# Substitutions in a minibinder against an RlpA-like barrel protein

The starting design is a 70-residue helical minibinder that rests its first and third helices against the target, an RlpA-like double-psi beta-barrel domain-containing protein from unclassified Candidatus Omnitrophota. All structures are predicted, and the binding outcomes are computed from them rather than measured.

Target sequence: MSPVAYQAENAKIASWYGGGEKLNKYTASGEIFDPASLTCASWDYRFDTLLRVTNIGNGRSVIVRVNDRGPNKRLGRAIDLTKYAFSKIADIEEGLIATRIEEIK

Starting design: SRQERASRRLPQAAALAALGDPERGKREFARQVRELMRIVPRGERREFLRYVRALVRLIERHERARRAAQ

Folding the sequences together gives this model.
């Protein structure tokens, strides 16, 4: 079995937010939104869950805390990272990346 | 919603095309784009097509990386 085929089956598409598109003072968990924090938006995890998000294309990882809800369910994306968190594992201009998401317990 | 459930398959197909099986992944991606175009409301089509284009760029990035590694 190819490791690449396994990763493709479990891959989640991530993007980033906080690039100035709308004034969102607060995240869904009630914190002041900070695009320079190591946080993320997810529908799949409780607030304050720590996730290791790995860019499958380059192997880089970042640890983020869930403090928001999204992305828009109609698009099927699994997670939105803050701009800063995304920049740790990809060029912002890539927009979308394939990732592996692991909950840190 | 039906649109939310159907839309989950699109990024899965893109990931398959980018990371696993390009021929099958691209066929499935095209199929999912066609299906979603029939059900996405007219007012949401521009945003949807922007997302499709971003997924195509993701697929192409991985394809270029594979060719460069050969």
């Amino acid at each position: 079995m190819s490791p690449v085929a396994y990763q493709a089956e479990n891959a989640k598409i991530a993007s980033w937010y906080g690039g100035g598109e709308k004034l969102n003072k607060y995240t869904a968990s009630g914190e002041i939104f900070d695009p320079a924090s190591l946080t993320c938006a997810s529908w799949d995890y409780r607030f304050d869950t720590l996730l290791r998000v790995t860019n499958i294309g380059n192997g880089r990882s970042v640890i983020v805390r869930v403090n928001d809800r999204g992305p828009n369910k109609r698009l099927g994306r699994a997670i939105d990272l803050t701009k800063y968190a995304f920049s740790k594992i990809a060029d912002i201009e890539e927009g979308l990346i394939a990732t592996r998401i692991e909950e840190i317990k | 919603s039906r649109q939310e459930r159907a839309s989950r398959r699109l990024p899965q197909a893109a990931a398959l095309a980018a990371l696993g099986d390009p021929e099958r992944g691209k066929r499935e991606f095209a199929r999912q784009v066609r299906e979603l175009m029939r059900i996405v409301p007219r007012g949401e089509r521009r945003e949807f097509l922007r997302y499709v284009r971003a997924l195509v760029r993701l697929i192409e990035r991985h394809e270029r990386a594979r060719r460069a590694a050969q």

Binder helix 1 runs past target K73, R74, G76 and I13 and reaches target A8 and I56. Helix 3 lays Y51, A54, L55 and L58 around target L96, flanked by salt bridges from E44 to target R74 and from R61 to target E94. Below, residues belong to the binder unless labelled as the target's. Each variant is built on and compared with the working design, the best one so far.

## 1. R8Q+E44Q

The model indicates that R8Q+E44Q weakens the interface, and the pair is dropped. R8 in helix 1 only grazes target G76, while E44 in helix 3 both packs and pairs with target R74. Each substitution removes a charge, but the variant cannot be placed reliably on the target, and neither can be blamed alone.

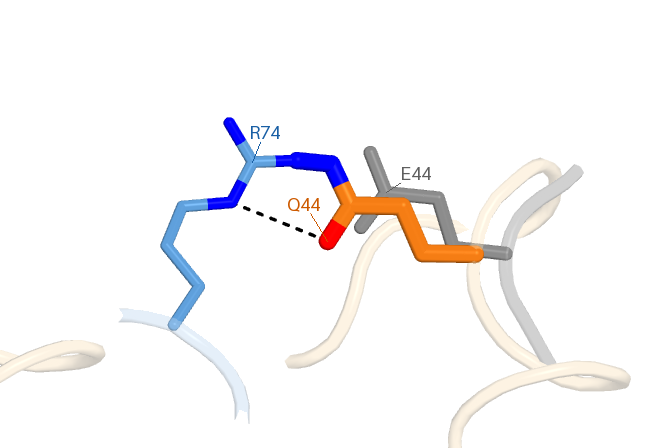
E44Q beside target R74, with the old side chain gray, the new one orange and target residues blue. The close-ups each come from a single predicted structure, whose polar contacts are dashed; the text goes by what most predictions agree on, which may be fewer bonds.

## 2. E4Q

The E4Q variant is predicted to bring neither gain nor loss and is not kept. E4 in helix 1 lies against target K73, whereas glutamine makes no lasting contact. That contact therefore appears dispensable.

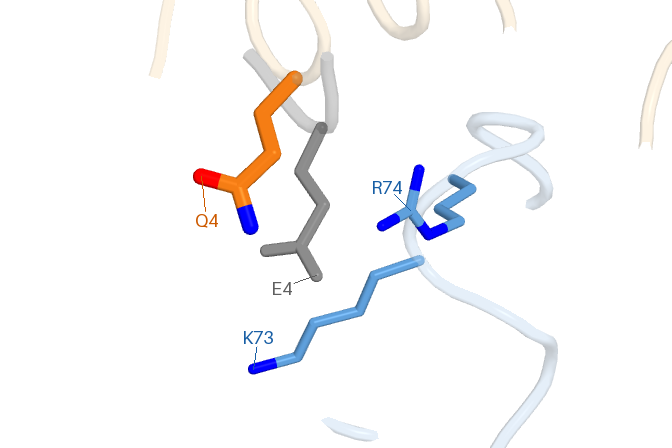
E4Q with target K73 and R74.

## 3. E44D

E44D pushes predicted binding downward and is discarded. Aspartate keeps the salt bridge to target R74 but, being one carbon shorter, no longer packs against it. This suggests that charge alone is not enough here.

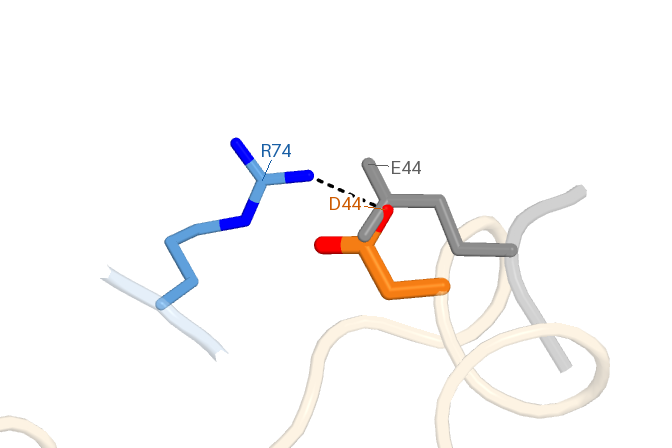
E44D with target R74.

## 4. L55T

With L55T, the modelled hold on the target loosens greatly, so leucine stays. L55 in helix 3 sits against target I13 and L96, and the variant has no dependable binding position. Threonine is smaller, more polar and less suited to helices, so it probably fills this hydrophobic site poorly.

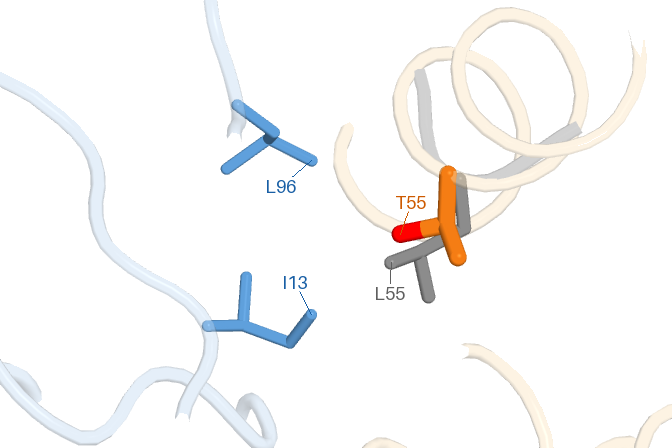
L55T with target I13 and L96.

## 5. L16N

Relative to the working design, L16N gives a far better predicted binder and is adopted. Leucine and asparagine at this helix 1 position both merely brush target A8. Nearby, Q12 gains a hydrogen bond to the backbone of target A8 and packs against target E9. The benefit may be indirect, since the contacts of residue 16 do not explain it.

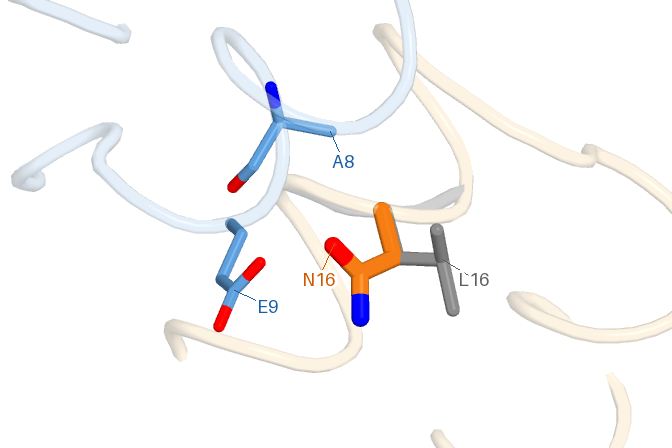
L16N with target A8 and E9.

## 6. E47V+R61G

In the model, E47V+R61G weakens the interface severely, and both are rejected. In helix 3, E47 rests on target L75, while R61 packs and pairs with target E94 and hydrogen-bonds to the backbone of target L96. The variant's placement is uncertain. Losing the arginine side chain is a plausible cause, but valine and glycine also both favor helices less than the residues they replace.

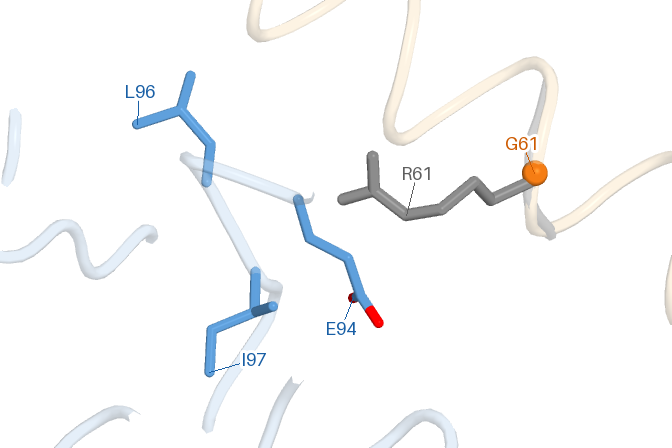
R61G, superimposed on the earlier design's pose, with target E94, L96 and I97.

## 7. S7A

The S7A variant is expected to bind about as well and is not retained. S7 in helix 1 hydrogen-bonds to the backbone of target K73 and R74 and touches target L75. Alanine, lacking the hydroxyl, simply packs against target R74 and L75, and Q12 loses contact with target E9. The serine's hydrogen bonds seem replaceable by packing.

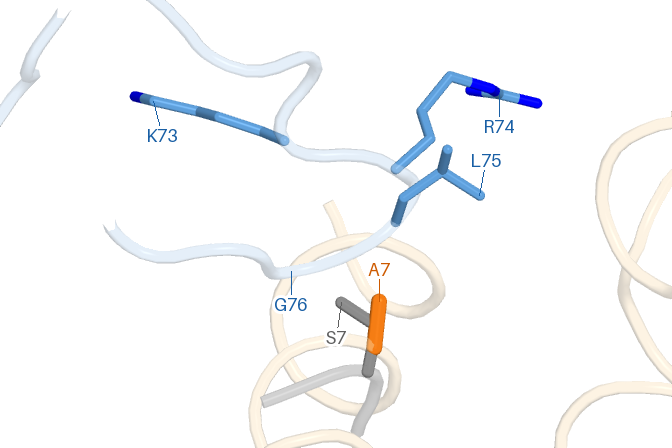
S7A with target K73, R74, L75 and G76.

## 8. P11T

P11T moves predicted binding upward and joins L16N in the working design. Threonine keeps proline's packing on target I13 and G76 and adds a hydrogen bond to the backbone of target L75. E47 also gains a salt bridge to target R74, although E4, S7 and Q12 give up some contact. The new bonds may explain the gain, as may removing a proline from within helix 1.

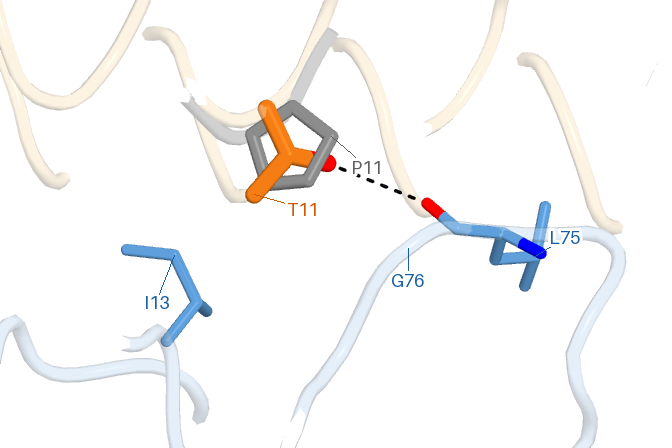
P11T with target I13, L75 and G76.

## 9. Q3L

With Q3L, the computed hold is essentially unchanged, and glutamine stays. Either residue only skims target R74 from the start of helix 1. Elsewhere, Q12 and F48 gain packing, while T11, E47 and Y51 lose interactions with target L75. These shifts may offset one another.

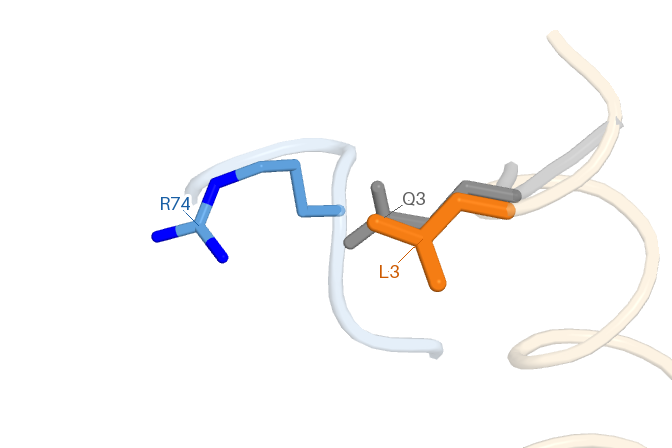
Q3L with target R74.

## 10. A15L+Q32M

Compared with the working design, A15L+Q32M is a better predicted binder, and both substitutions are carried forward. A15 in helix 1 hardly reaches target A8 and A11, whereas leucine packs against target A11, K12, I13 and A98. L55 also regains contact with target I13. Residue 32 in helix 2 has no consistent target contact before or after. Fuller hydrophobic packing is a likely explanation, but neither substitution is tested alone.

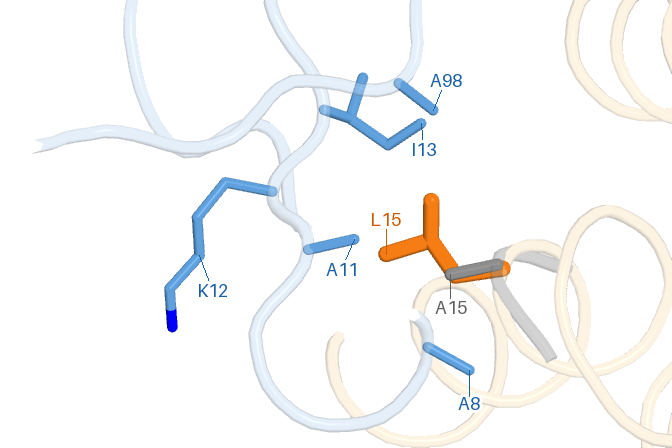
A15L with target A8, A11, K12, I13 and A98.

## 11. E44K

According to the model, E44K leaves the interface about as strong, and it is not adopted. Lysine replaces the salt bridge with a like charge near target R74 but still packs against it. Taken with E44D, this suggests that reach matters more than charge. However, E47 now also pairs with target R74, which may cushion the change.

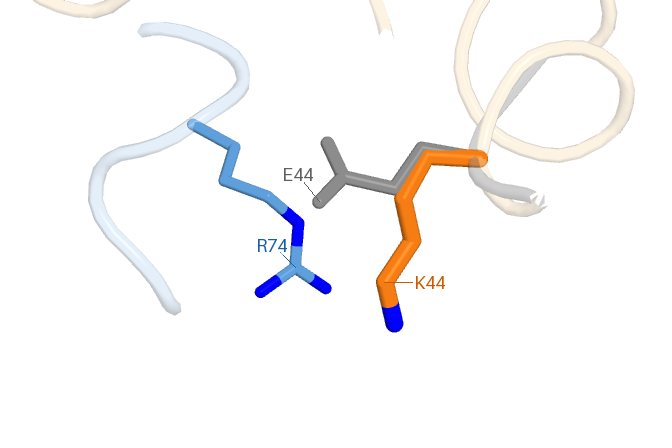
E44K with target R74.

## 12. Q12D

The Q12D variant shows no predicted gain or loss and is set aside. The shorter aspartate loses the hydrogen bond to the backbone of target A8 and finds no stable replacement. That bond alone is thus unlikely to explain the large gain from L16N.

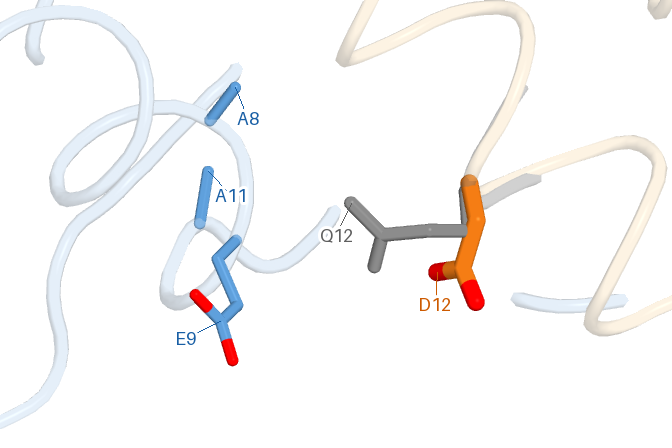
Q12D with target A8, E9 and A11.

## 13. L58M

L58M moves predicted binding in neither direction, so leucine is retained. L58 in helix 3 packs against target L96 and I97, while the flexible methionine reaches target I13 and A98 instead. One set of hydrophobic contacts apparently serves as well as the other.

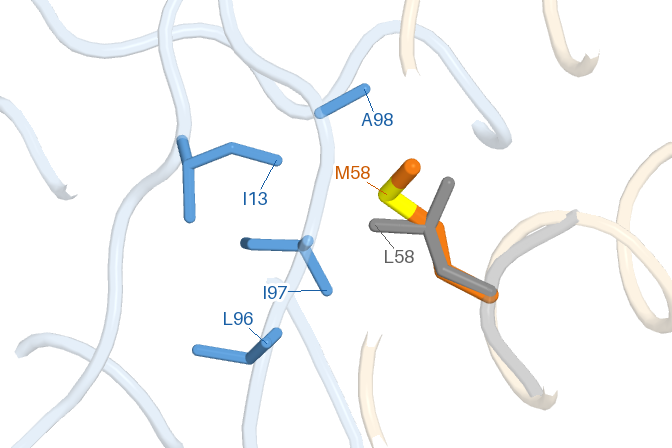
L58M with target I13, L96, I97 and A98.

## 14. F48Y+R61E

With F48Y+R61E, the predicted hold loosens, and the pair is dropped. F48 in helix 3 just touches target L75, while tyrosine packs on target R74 and L75 and hydrogen-bonds to the backbone of the former. E61 loses the arginine's contacts and puts a negative charge near target E94. S7 and Y51 gain bonds to the backbone of target G76, but T11 and Y51 lose theirs to target L75, and the E44 salt bridge breaks. Repulsion may contribute, though its effect cannot be separated from this rearrangement.

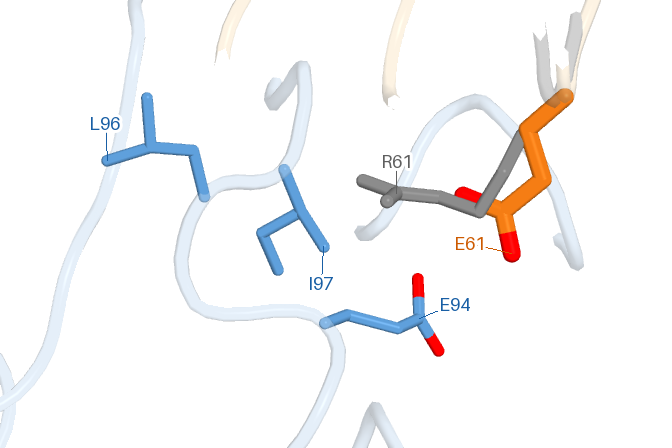
R61E with target E94, L96 and I97.

## 15. S7Y+Y51E

Relative to the working design, S7Y+Y51E is a poorer predicted binder and is discarded. Y7 packs against target R74 and L75 and hydrogen-bonds to the arginine. E51 forms a salt bridge with target R77 but gives up the tyrosine's packing on target L75, R77 and L96 and its backbone hydrogen bond. T11, E47 and L55 also lose contacts, while H62 reaches target I56. The salt bridge may be a poor exchange for the aromatic ring, although S7Y could share responsibility.

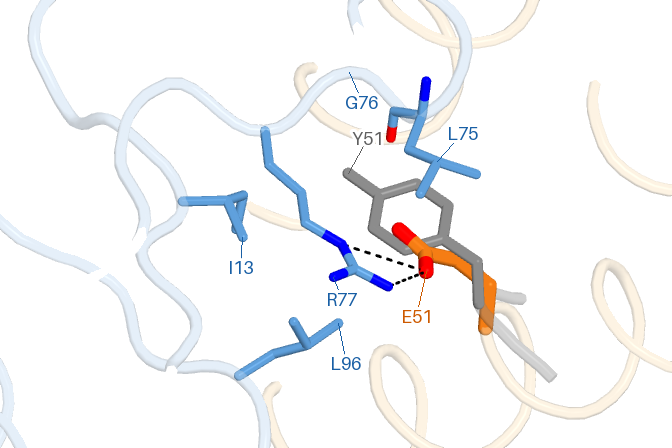
Y51E with target I13, L75, G76, R77 and L96.

## 16. S7Y+L15I

The model finds that S7Y+L15I weakens the interface, and neither is kept. Y7 again packs against target R74 and L75, now without a hydrogen bond. The beta-branched I15 keeps target A11 and I13 and touches target A8, but loses target K12 and A98. Contacts from E4, T11 and L55 also lapse. Either the bulk of tyrosine or the shape of isoleucine could be responsible.

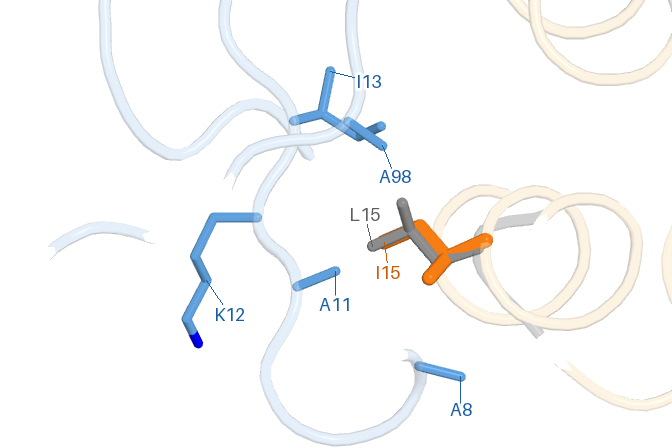
L15I with target A8, A11, K12, I13 and A98.

## 17. A54M

The A54M variant is predicted to bind about equally and is not carried forward. A54 in helix 3 already touches target L96, and methionine extends the contact to target G95. The site seems to accept a larger side chain without rewarding it.

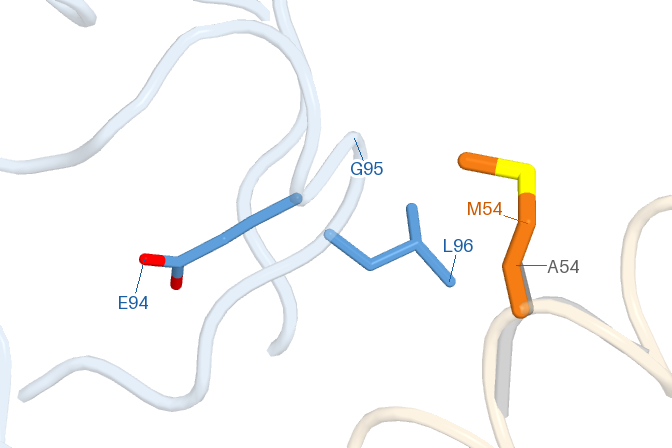
A54M with target E94, G95 and L96.

## Resulting design and target preferences

The best design overall is P11T+A15L+L16N+Q32M. It is predicted to bind far better than the starting design, with a confidently modelled interface.

Final design: SRQERASRRLTQAALNAALGDPERGKREFARMVRELMRIVPRGERREFLRYVRALVRLIERHERARRAAQ

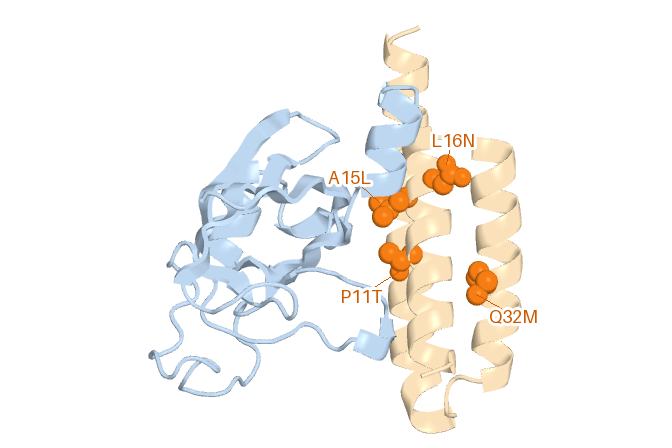
The final complex, with the target pale blue, the binder pale orange and side chains that differ from the start as orange spheres.

The predictions favor hydrophobic coverage of the target surface around I13, L96 and A98. Binder position 55 has the clearest need, preferring leucine strongly to threonine. Position 58 accepts leucine or methionine, and position 54 alanine or methionine. Leucine at 15, tyrosine at 51 and arginine at 61, facing target E94, also appear to carry the interface, although that evidence comes from paired substitutions.

Along the target segment from R74 to G76, the predictions favor threonine at binder position 11, serine or alanine at 7, and a side chain at 44 long enough to pack against the arginine. Asparagine is much preferred to leucine at 16, for reasons that remain unclear, while positions 3, 4 and 12 tolerate the changes tried. The models argue against shortening residue 44 or putting a small polar residue at 55 and, more tentatively, against tyrosine at 7, glutamate at 51, and glycine or glutamate at 61.